Scientist: The target is a bacterial PIN domain-containing protein.

Its sequence is: MRLLLDTHVLLWVRIDSPQLPVAFREAIADPDNIKLVSSITLAEVAVKRAVGKLRAPDDFAAGLESIGLDHLAFDHRHARTLDRLPLLHRDPFDRMLVAQAISEDVPFLTVDQHCLAYDVRTL

The starting minibinder is: SEEEKLEKEFYEKLREVAKFIYKKGNEEGMFEMIGLYMKMLANGVSAKELISDLEEFKRGVEKGKDNIEELQLLLIR

The two are predicted to dock like this:
């Protein structure tokens, strides 16, 4: 199945962190699953690193290409879904990722309770 | 490709302007600006135009102007 990884999950995979939940690690390691990384996550990391709100390796984007993740661009279908989401949370990156997961009809791998407040599937 | 180069430049400019707004103490304005520009990109506004708009937005903020309402008008068009 296709899985959309949120930013912290992707970071935990990238740095092999023990914070990554076992269920997520097993799903990501399964070769039958397609692991999606969003353009939104790349933008979020760049911006939040620049303002000091996120710590991530300098080569974060480059290191992803070797992991076998599929890229998901943020497009007009996702933007249309975003316009219909309730304003439960002000972080635009979180709302855009939730909109992508809903529009693509895929599980969203996140532990963020603000994201899980939306009607989005997870593992 | 030229589109890939321009898109990379867009993200670099977005990051630059986001940091500028954040350092002025306006985290909420930073988030609103990011959301508006990412939606414009998703709706087909060219990266070249968005880079130019970001430069103009930054100049307005430097002069004490809040351009959030102008960006919302661009999304409506």
């Amino acid at each position: 199945m296709r899985l959309l990884l949120d930013t912290h999950v992707l970071l935990w995979v990238r740095i092999d962190s023990p914070q990554l939940p076992v269920a997520f690690r097993e799903a990501i390691a399964d070769p039958d699953n397609i692991k999606l990384v969003s353009s939104i996550t790349l933008a979020e990391v760049a911006v939040k690193r620049a303002v000091g709100k996120l710590r991530a390796p300098d080569d974060f984007a480059a290191g992803l290409e070797s992991i076998g993740l599929d890229h998901l661009a943020f497009d007009h279908r996702h933007a249309r879904t975003l316009d219909r989401l309730p304003l439960l949370h002000r972080d635009p990156f979180d709302r855009m990722l939730v909109a992508q997961a809903i529009s693509e009809d895929v599980p969203f791998l996140t532990v963020d309770q603000h994201c899980l407040a939306y009607d989005v599937r997870t593992l | 490709s030229e589109e890939e180069k321009l898109e990379k430049e867009f993200y670099e400019k977005l990051r630059e302007v986001a940091k500028f707004i954040y350092k002025k103490g306006n985290e909420e304005g930073m988030f609103e600006m990011i959301g508006l520009y990412m939606k414009m990109l998703a709706n087909g506004v060219s990266a070249k135009e968005l880079i130019s708009d970001l430069e103009e937005f930054k100049r307005g903020v430097e002069k004490g102007k809040d351009n959030i309402e102008e960006l919302q008008l661009l999304l409506i068009r």

All structures and shifts in binding here are predictions, not measurements.

What does changing the binder's E to K at position 28 do to complex formation?

Colleague: Complex formation is predicted to be disfavoured. The glutamate only grazes the target's R90, while lysine lies against it, probably bringing like charges too close. The parent sequence stays.

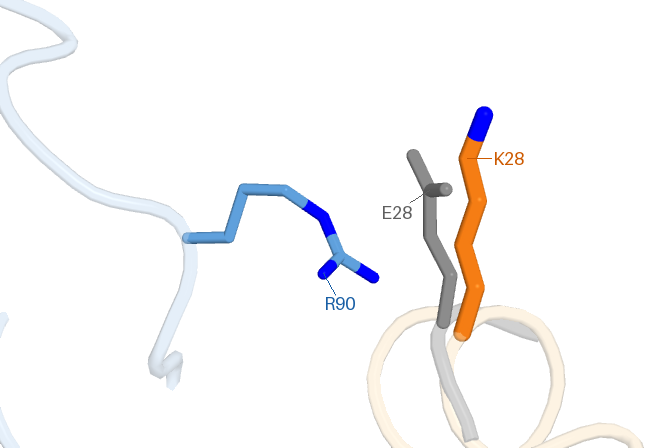
E to K at position 28 near target R90, with the old side chain gray, the new one orange and target residues blue. Dashes in these pictures mark polar contacts in a single prediction; the text follows the consensus of the predictions, so the two can differ.

Scientist: Can a design with Y to W at position 22 out-bind the parent sequence?

Colleague: No, it is predicted to fall short. Either ring rests on the target's V51 and K53, but binder A18 loses contact with target V47. Tryptophan may be too bulky here.

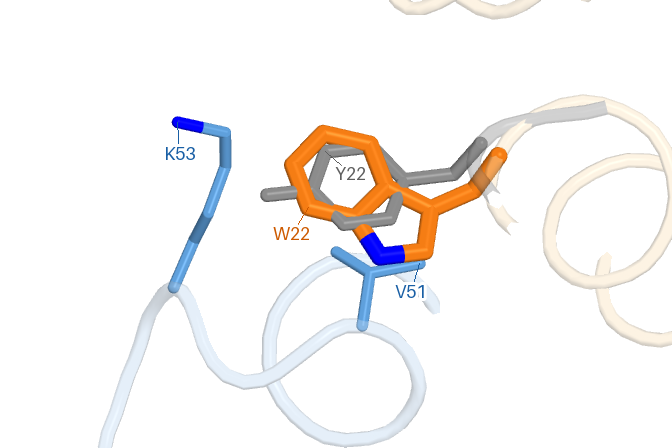
Y to W at position 22, with target V51 and K53.

Scientist: True or false: K to Y at position 39 costs some binding.

Colleague: True, a large loss is predicted. Lysine touches the target's L82 and forms a salt bridge with its D83. Tyrosine cannot supply that charge, a plausible cause, though its own placement is uncertain.

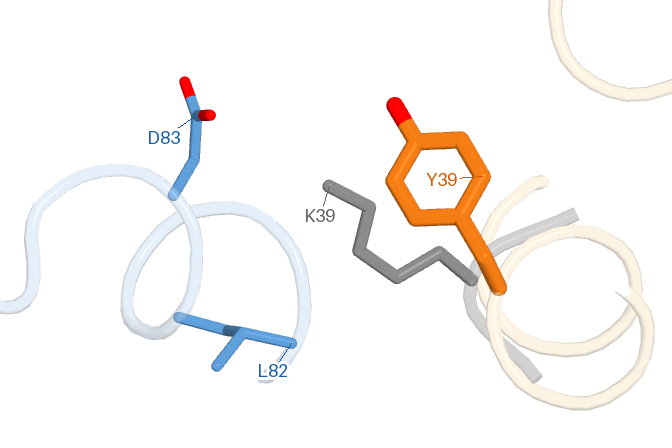
K to Y at position 39, with target L82 and D83.

Scientist: If G changes to E at position 35, does binding suffer?

Colleague: No, predicted binding improves. Glycine hardly reaches the target's P92, whereas glutamate meets its L82 and forms a salt bridge with its R95. The added packing and charge pairing probably both help. This design becomes the parent sequence.

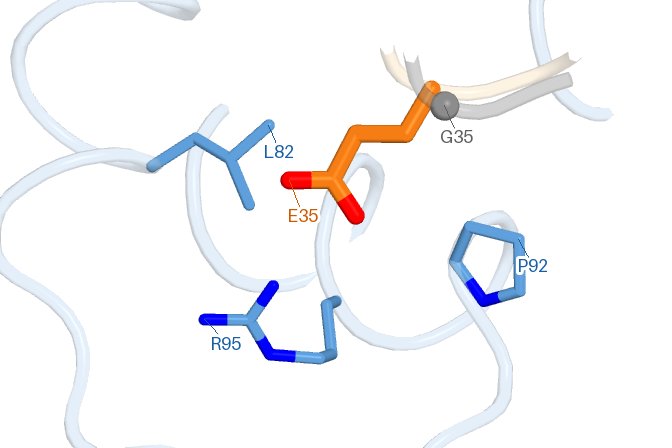
G to E at position 35, with target L82, P92 and R95.

Scientist: Does M to Y at position 30 reduce affinity?

Colleague: Yes, computed affinity drops sharply. Methionine just brushes the target's V47 and V51. Tyrosine cannot be placed reliably, so crowding by its rigid ring is only a guess.

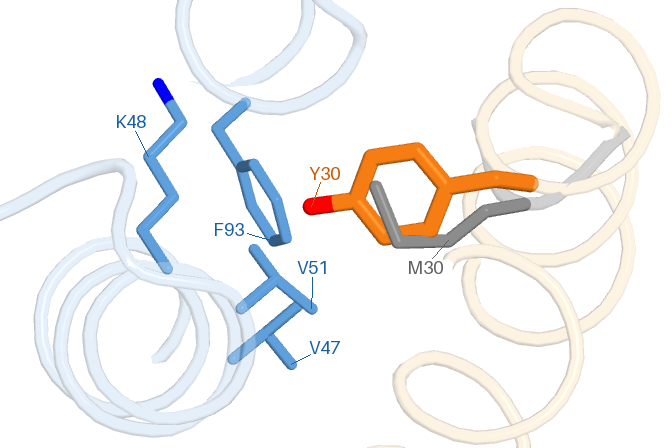
M to Y at position 30, with target V47, K48, V51 and F93.

Scientist: How does R to A at position 15 affect complex formation?

Colleague: It is predicted to be strongly favoured. In the binder's first helix, alanine keeps arginine's contacts with target A46 and V47 but gives up A50. Meanwhile, binder Y11, L14 and M38 gain contacts with target L42, V47 and A43, respectively. Removing a long, charged side chain seems to let these hydrophobic surfaces settle together. The change is carried forward.

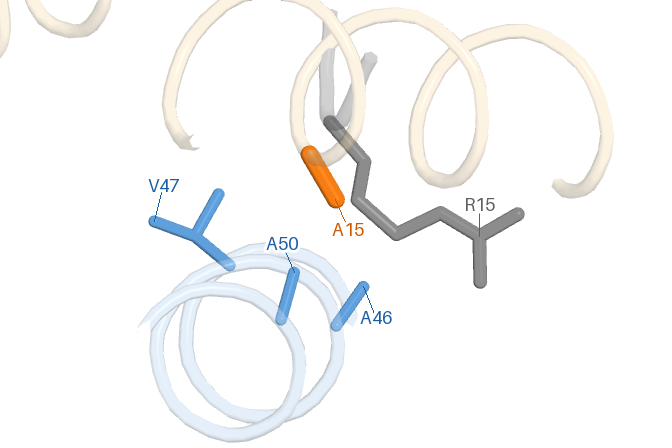
R to A at position 15, with target A46, V47 and A50.

Scientist: Can Y to F at position 37 beat this new parent sequence?

Colleague: No, they tie in predicted binding. Neither ring keeps a steady hold on the target, so the hydroxyl appears dispensable. Tyrosine stays.

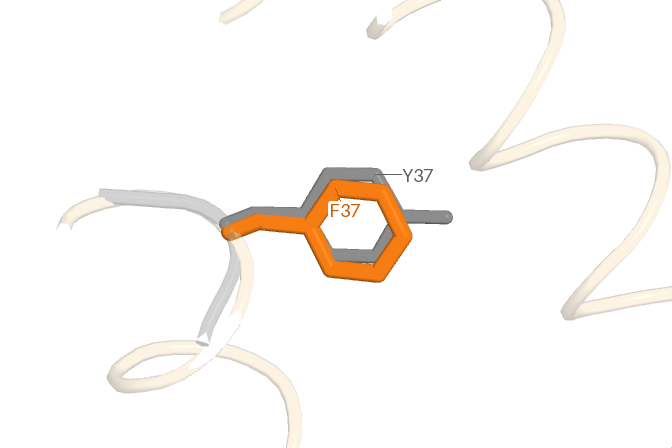
Y to F at position 37, with no target residue near enough to draw.

Scientist: True or false: F to D at position 31 sacrifices binding.

Colleague: False, binding is predicted to be retained. Phenylalanine lies against the target's R90 and P92. Aspartate keeps only the proline contact, making no salt bridge despite its charge, and is not adopted.

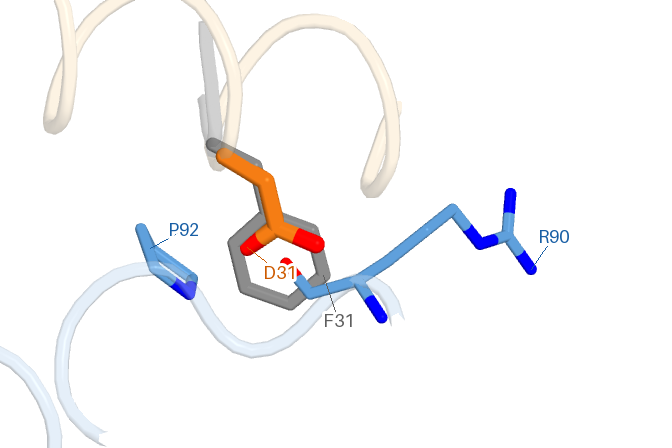
F to D at position 31, with target R90 and P92.

Scientist: If E to K at position 28 comes with A to M at position 42, does binding suffer?

Colleague: Yes, modelled binding suffers. In this parent sequence, binder E28 has a salt bridge to target R90, whereas lysine makes no lasting contact. Alanine 42 sits against the target's F74 and D75, with a backbone-to-backbone hydrogen bond to its H76. Methionine keeps that bond and F74, trading D75 for target I40, A79 and M96, while binder A18 leaves target V47. Either change could be responsible.

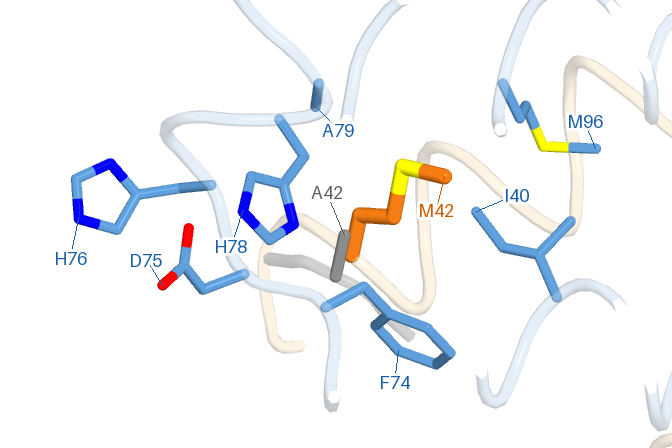
A to M at position 42, with target I40, F74, D75, H76, A79 and M96.

Scientist: Does A to H at position 42, alone, lower affinity?

Colleague: Yes, predicted affinity falls steeply. Histidine touches target F74 and hydrogen bonds to its backbone, but the H76 bond and D75 contact disappear. Binder A18 and M38 also lose target V47 and F74, respectively. The ring probably disrupts a close backbone approach.

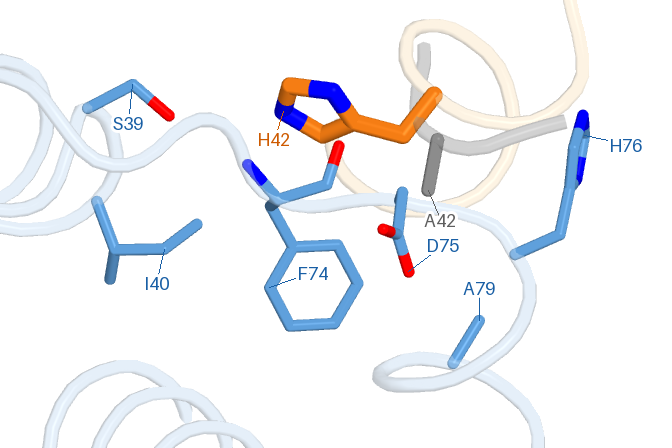
A to H at position 42, with target F74, D75 and H76.

Scientist: What is the outlook for complex formation with F to Y at position 31?

Colleague: It is predicted to be unaffected. Tyrosine holds on to the target's P92 but not its R90, and the hydroxyl finds no partner there.

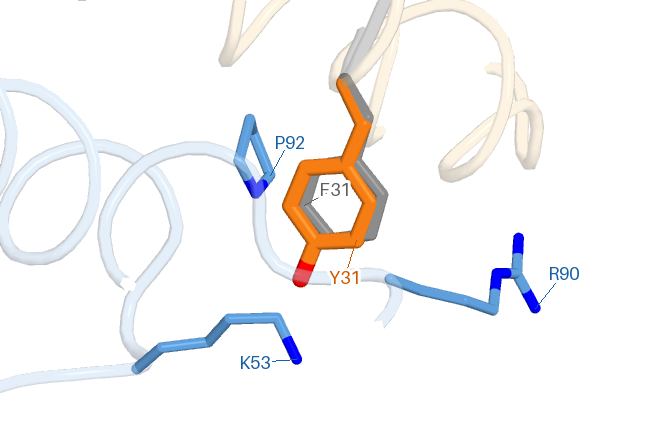
F to Y at position 31, with target K53, R90 and P92.

Scientist: Can F to W at position 31 out-bind the parent sequence?

Colleague: No, a tie is predicted. Tryptophan adds the target's K53 and F93 to R90 and P92, and binder E35 gains target P92, though binder A18 loses target V47. The wider contact brings no evident benefit, so phenylalanine stays.

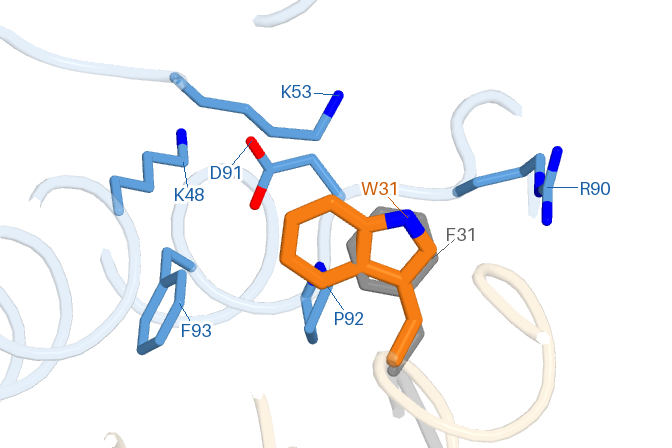
F to W at position 31, with target K53, R90, P92 and F93.

Scientist: True or false: Y to M at position 22 weakens binding.

Colleague: False, binding is expected to hold, though the change is not kept. Methionine retains target V51 without reaching K53, suggesting that the valine contact suffices. Binder A18 loses target V47 here too, so that loss alone hardly explains tryptophan's result at this position.

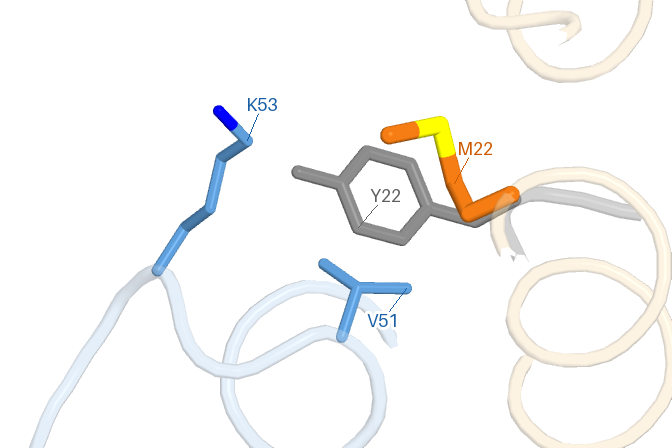
Y to M at position 22, with target V51 and K53.

Scientist: If a design combines G to L at position 29 with I to L at position 76, does binding suffer?

Colleague: No, predicted binding improves, and both changes join the parent sequence. These positions, in the binder's second and fourth helices, have no stable target contact before or after, so contacts don't explain the gain. Leucine favours a helix more than glycine does, but neither change can be credited separately.

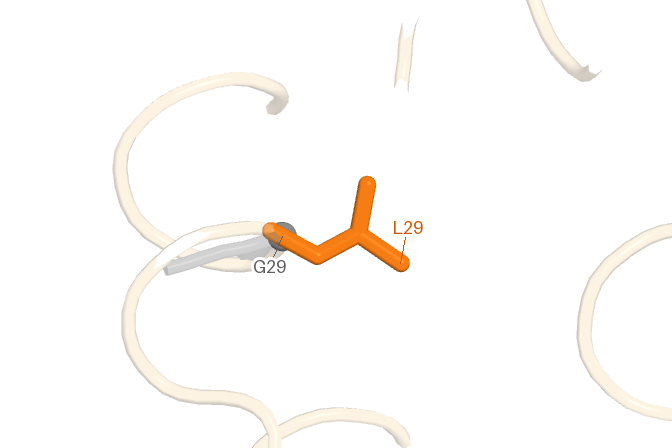
G to L at position 29, with no target residue near enough to draw.

Scientist: Does F to L at position 31 reduce affinity?

Colleague: No, computed affinity seems steady. Leucine lets go of the target's R90 and keeps its P92, so a ring appears unnecessary. The parent sequence stands.

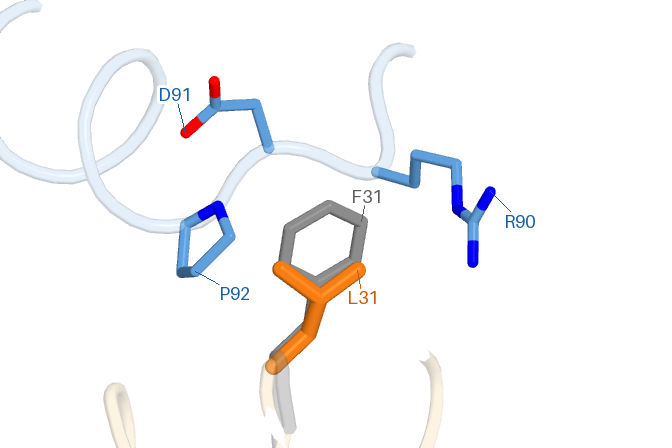
F to L at position 31, with target R90, D91 and P92.

Scientist: On this parent sequence, what does F to W at position 31 do to complex formation?

Colleague: Again, it is predicted to make little difference. Tryptophan keeps target P92 and exchanges R90 for K53 and F93, while binder A18 loses target V47. Every side chain tried here touches that proline, which may explain the tolerance.

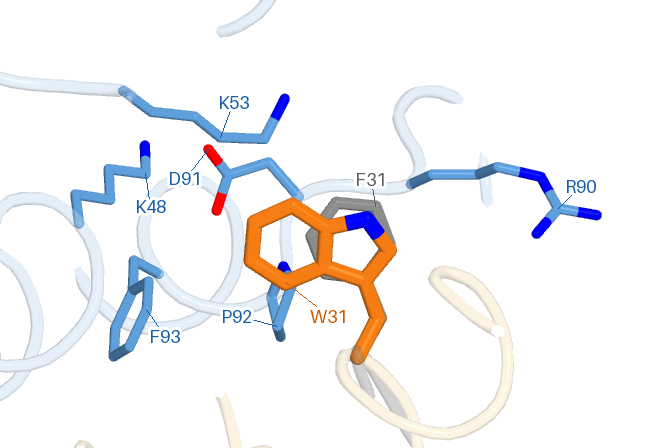
F to W at position 31, with target K53, R90, P92 and F93.

Scientist: True or false: Y to W at position 22 plus A to Q at position 42 costs binding.

Colleague: True, and the predicted loss is large. Tryptophan keeps target V51 but loses K53. Glutamine keeps target F74 but loses D75 and the backbone bond to H76. Binder A18 and M38 also part from target V47 and F74, respectively. Both changes may hurt, but glutamine is never tried alone.

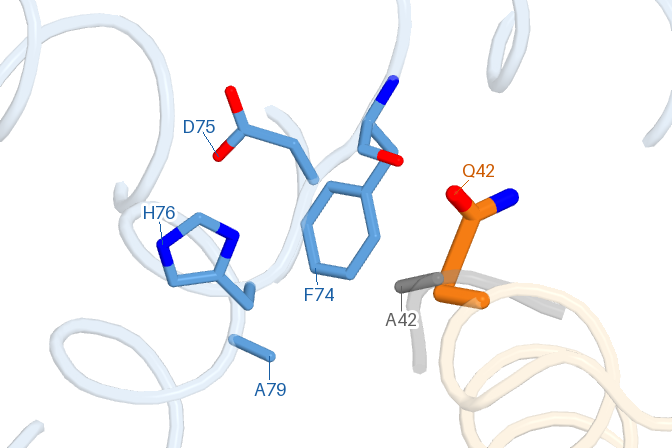
A to Q at position 42, with target F74, D75, H76 and A79.

Scientist: Which design ranks highest overall?

Colleague: The one with R to A at position 15, G to L at position 29, G to E at position 35 and I to L at position 76. It is predicted to bind far better than the start, with a confidently modelled interface.

Its sequence is: SEEEKLEKEFYEKLAEVAKFIYKKGNEELMFEMIELYMKMLANGVSAKELISDLEEFKRGVEKGKDNIEELQLLLLR

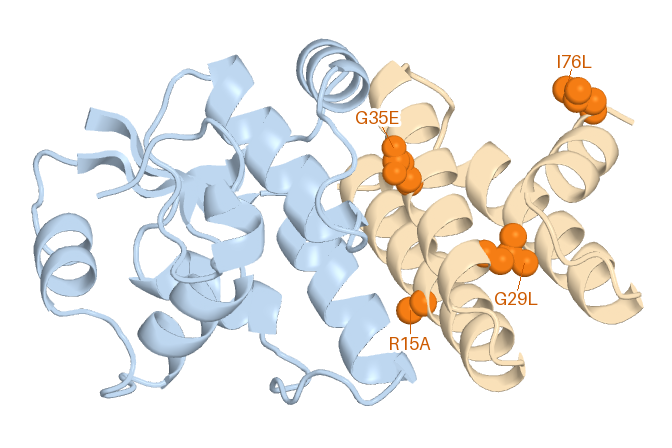
The final complex, with the target pale blue, the binder pale orange and side chains that differ from the start as orange spheres.

Scientist: What does this target want from a binder?

Colleague: The predictions favour close hydrophobic packing alongside complementary charges. The binder's first helix covers the target's L42, A43, A46, V47, A50 and V51 using Y11, L14, A15, A18, K19 and Y22. Position 15 does far better with small alanine than with arginine, and position 22 accepts tyrosine or methionine.

In the second helix, binder E27 pairs with target K53 and R90, binder E35 with target R95, and binder K39 with target D83. Glutamate at 35 is favoured despite lying near that acidic D83. The binder's hydrophobic I34 covers target P92 and F93, and its M38 meets target A43, F74 and M96. Alanine at 42 allows the backbone bond to target H76, while position 31 tolerates aromatic, aliphatic and acidic side chains.

The predictions argue against lysine at 28, tyrosine at 30 or 39, tryptophan at 22, and histidine, or probably other large side chains, at 42.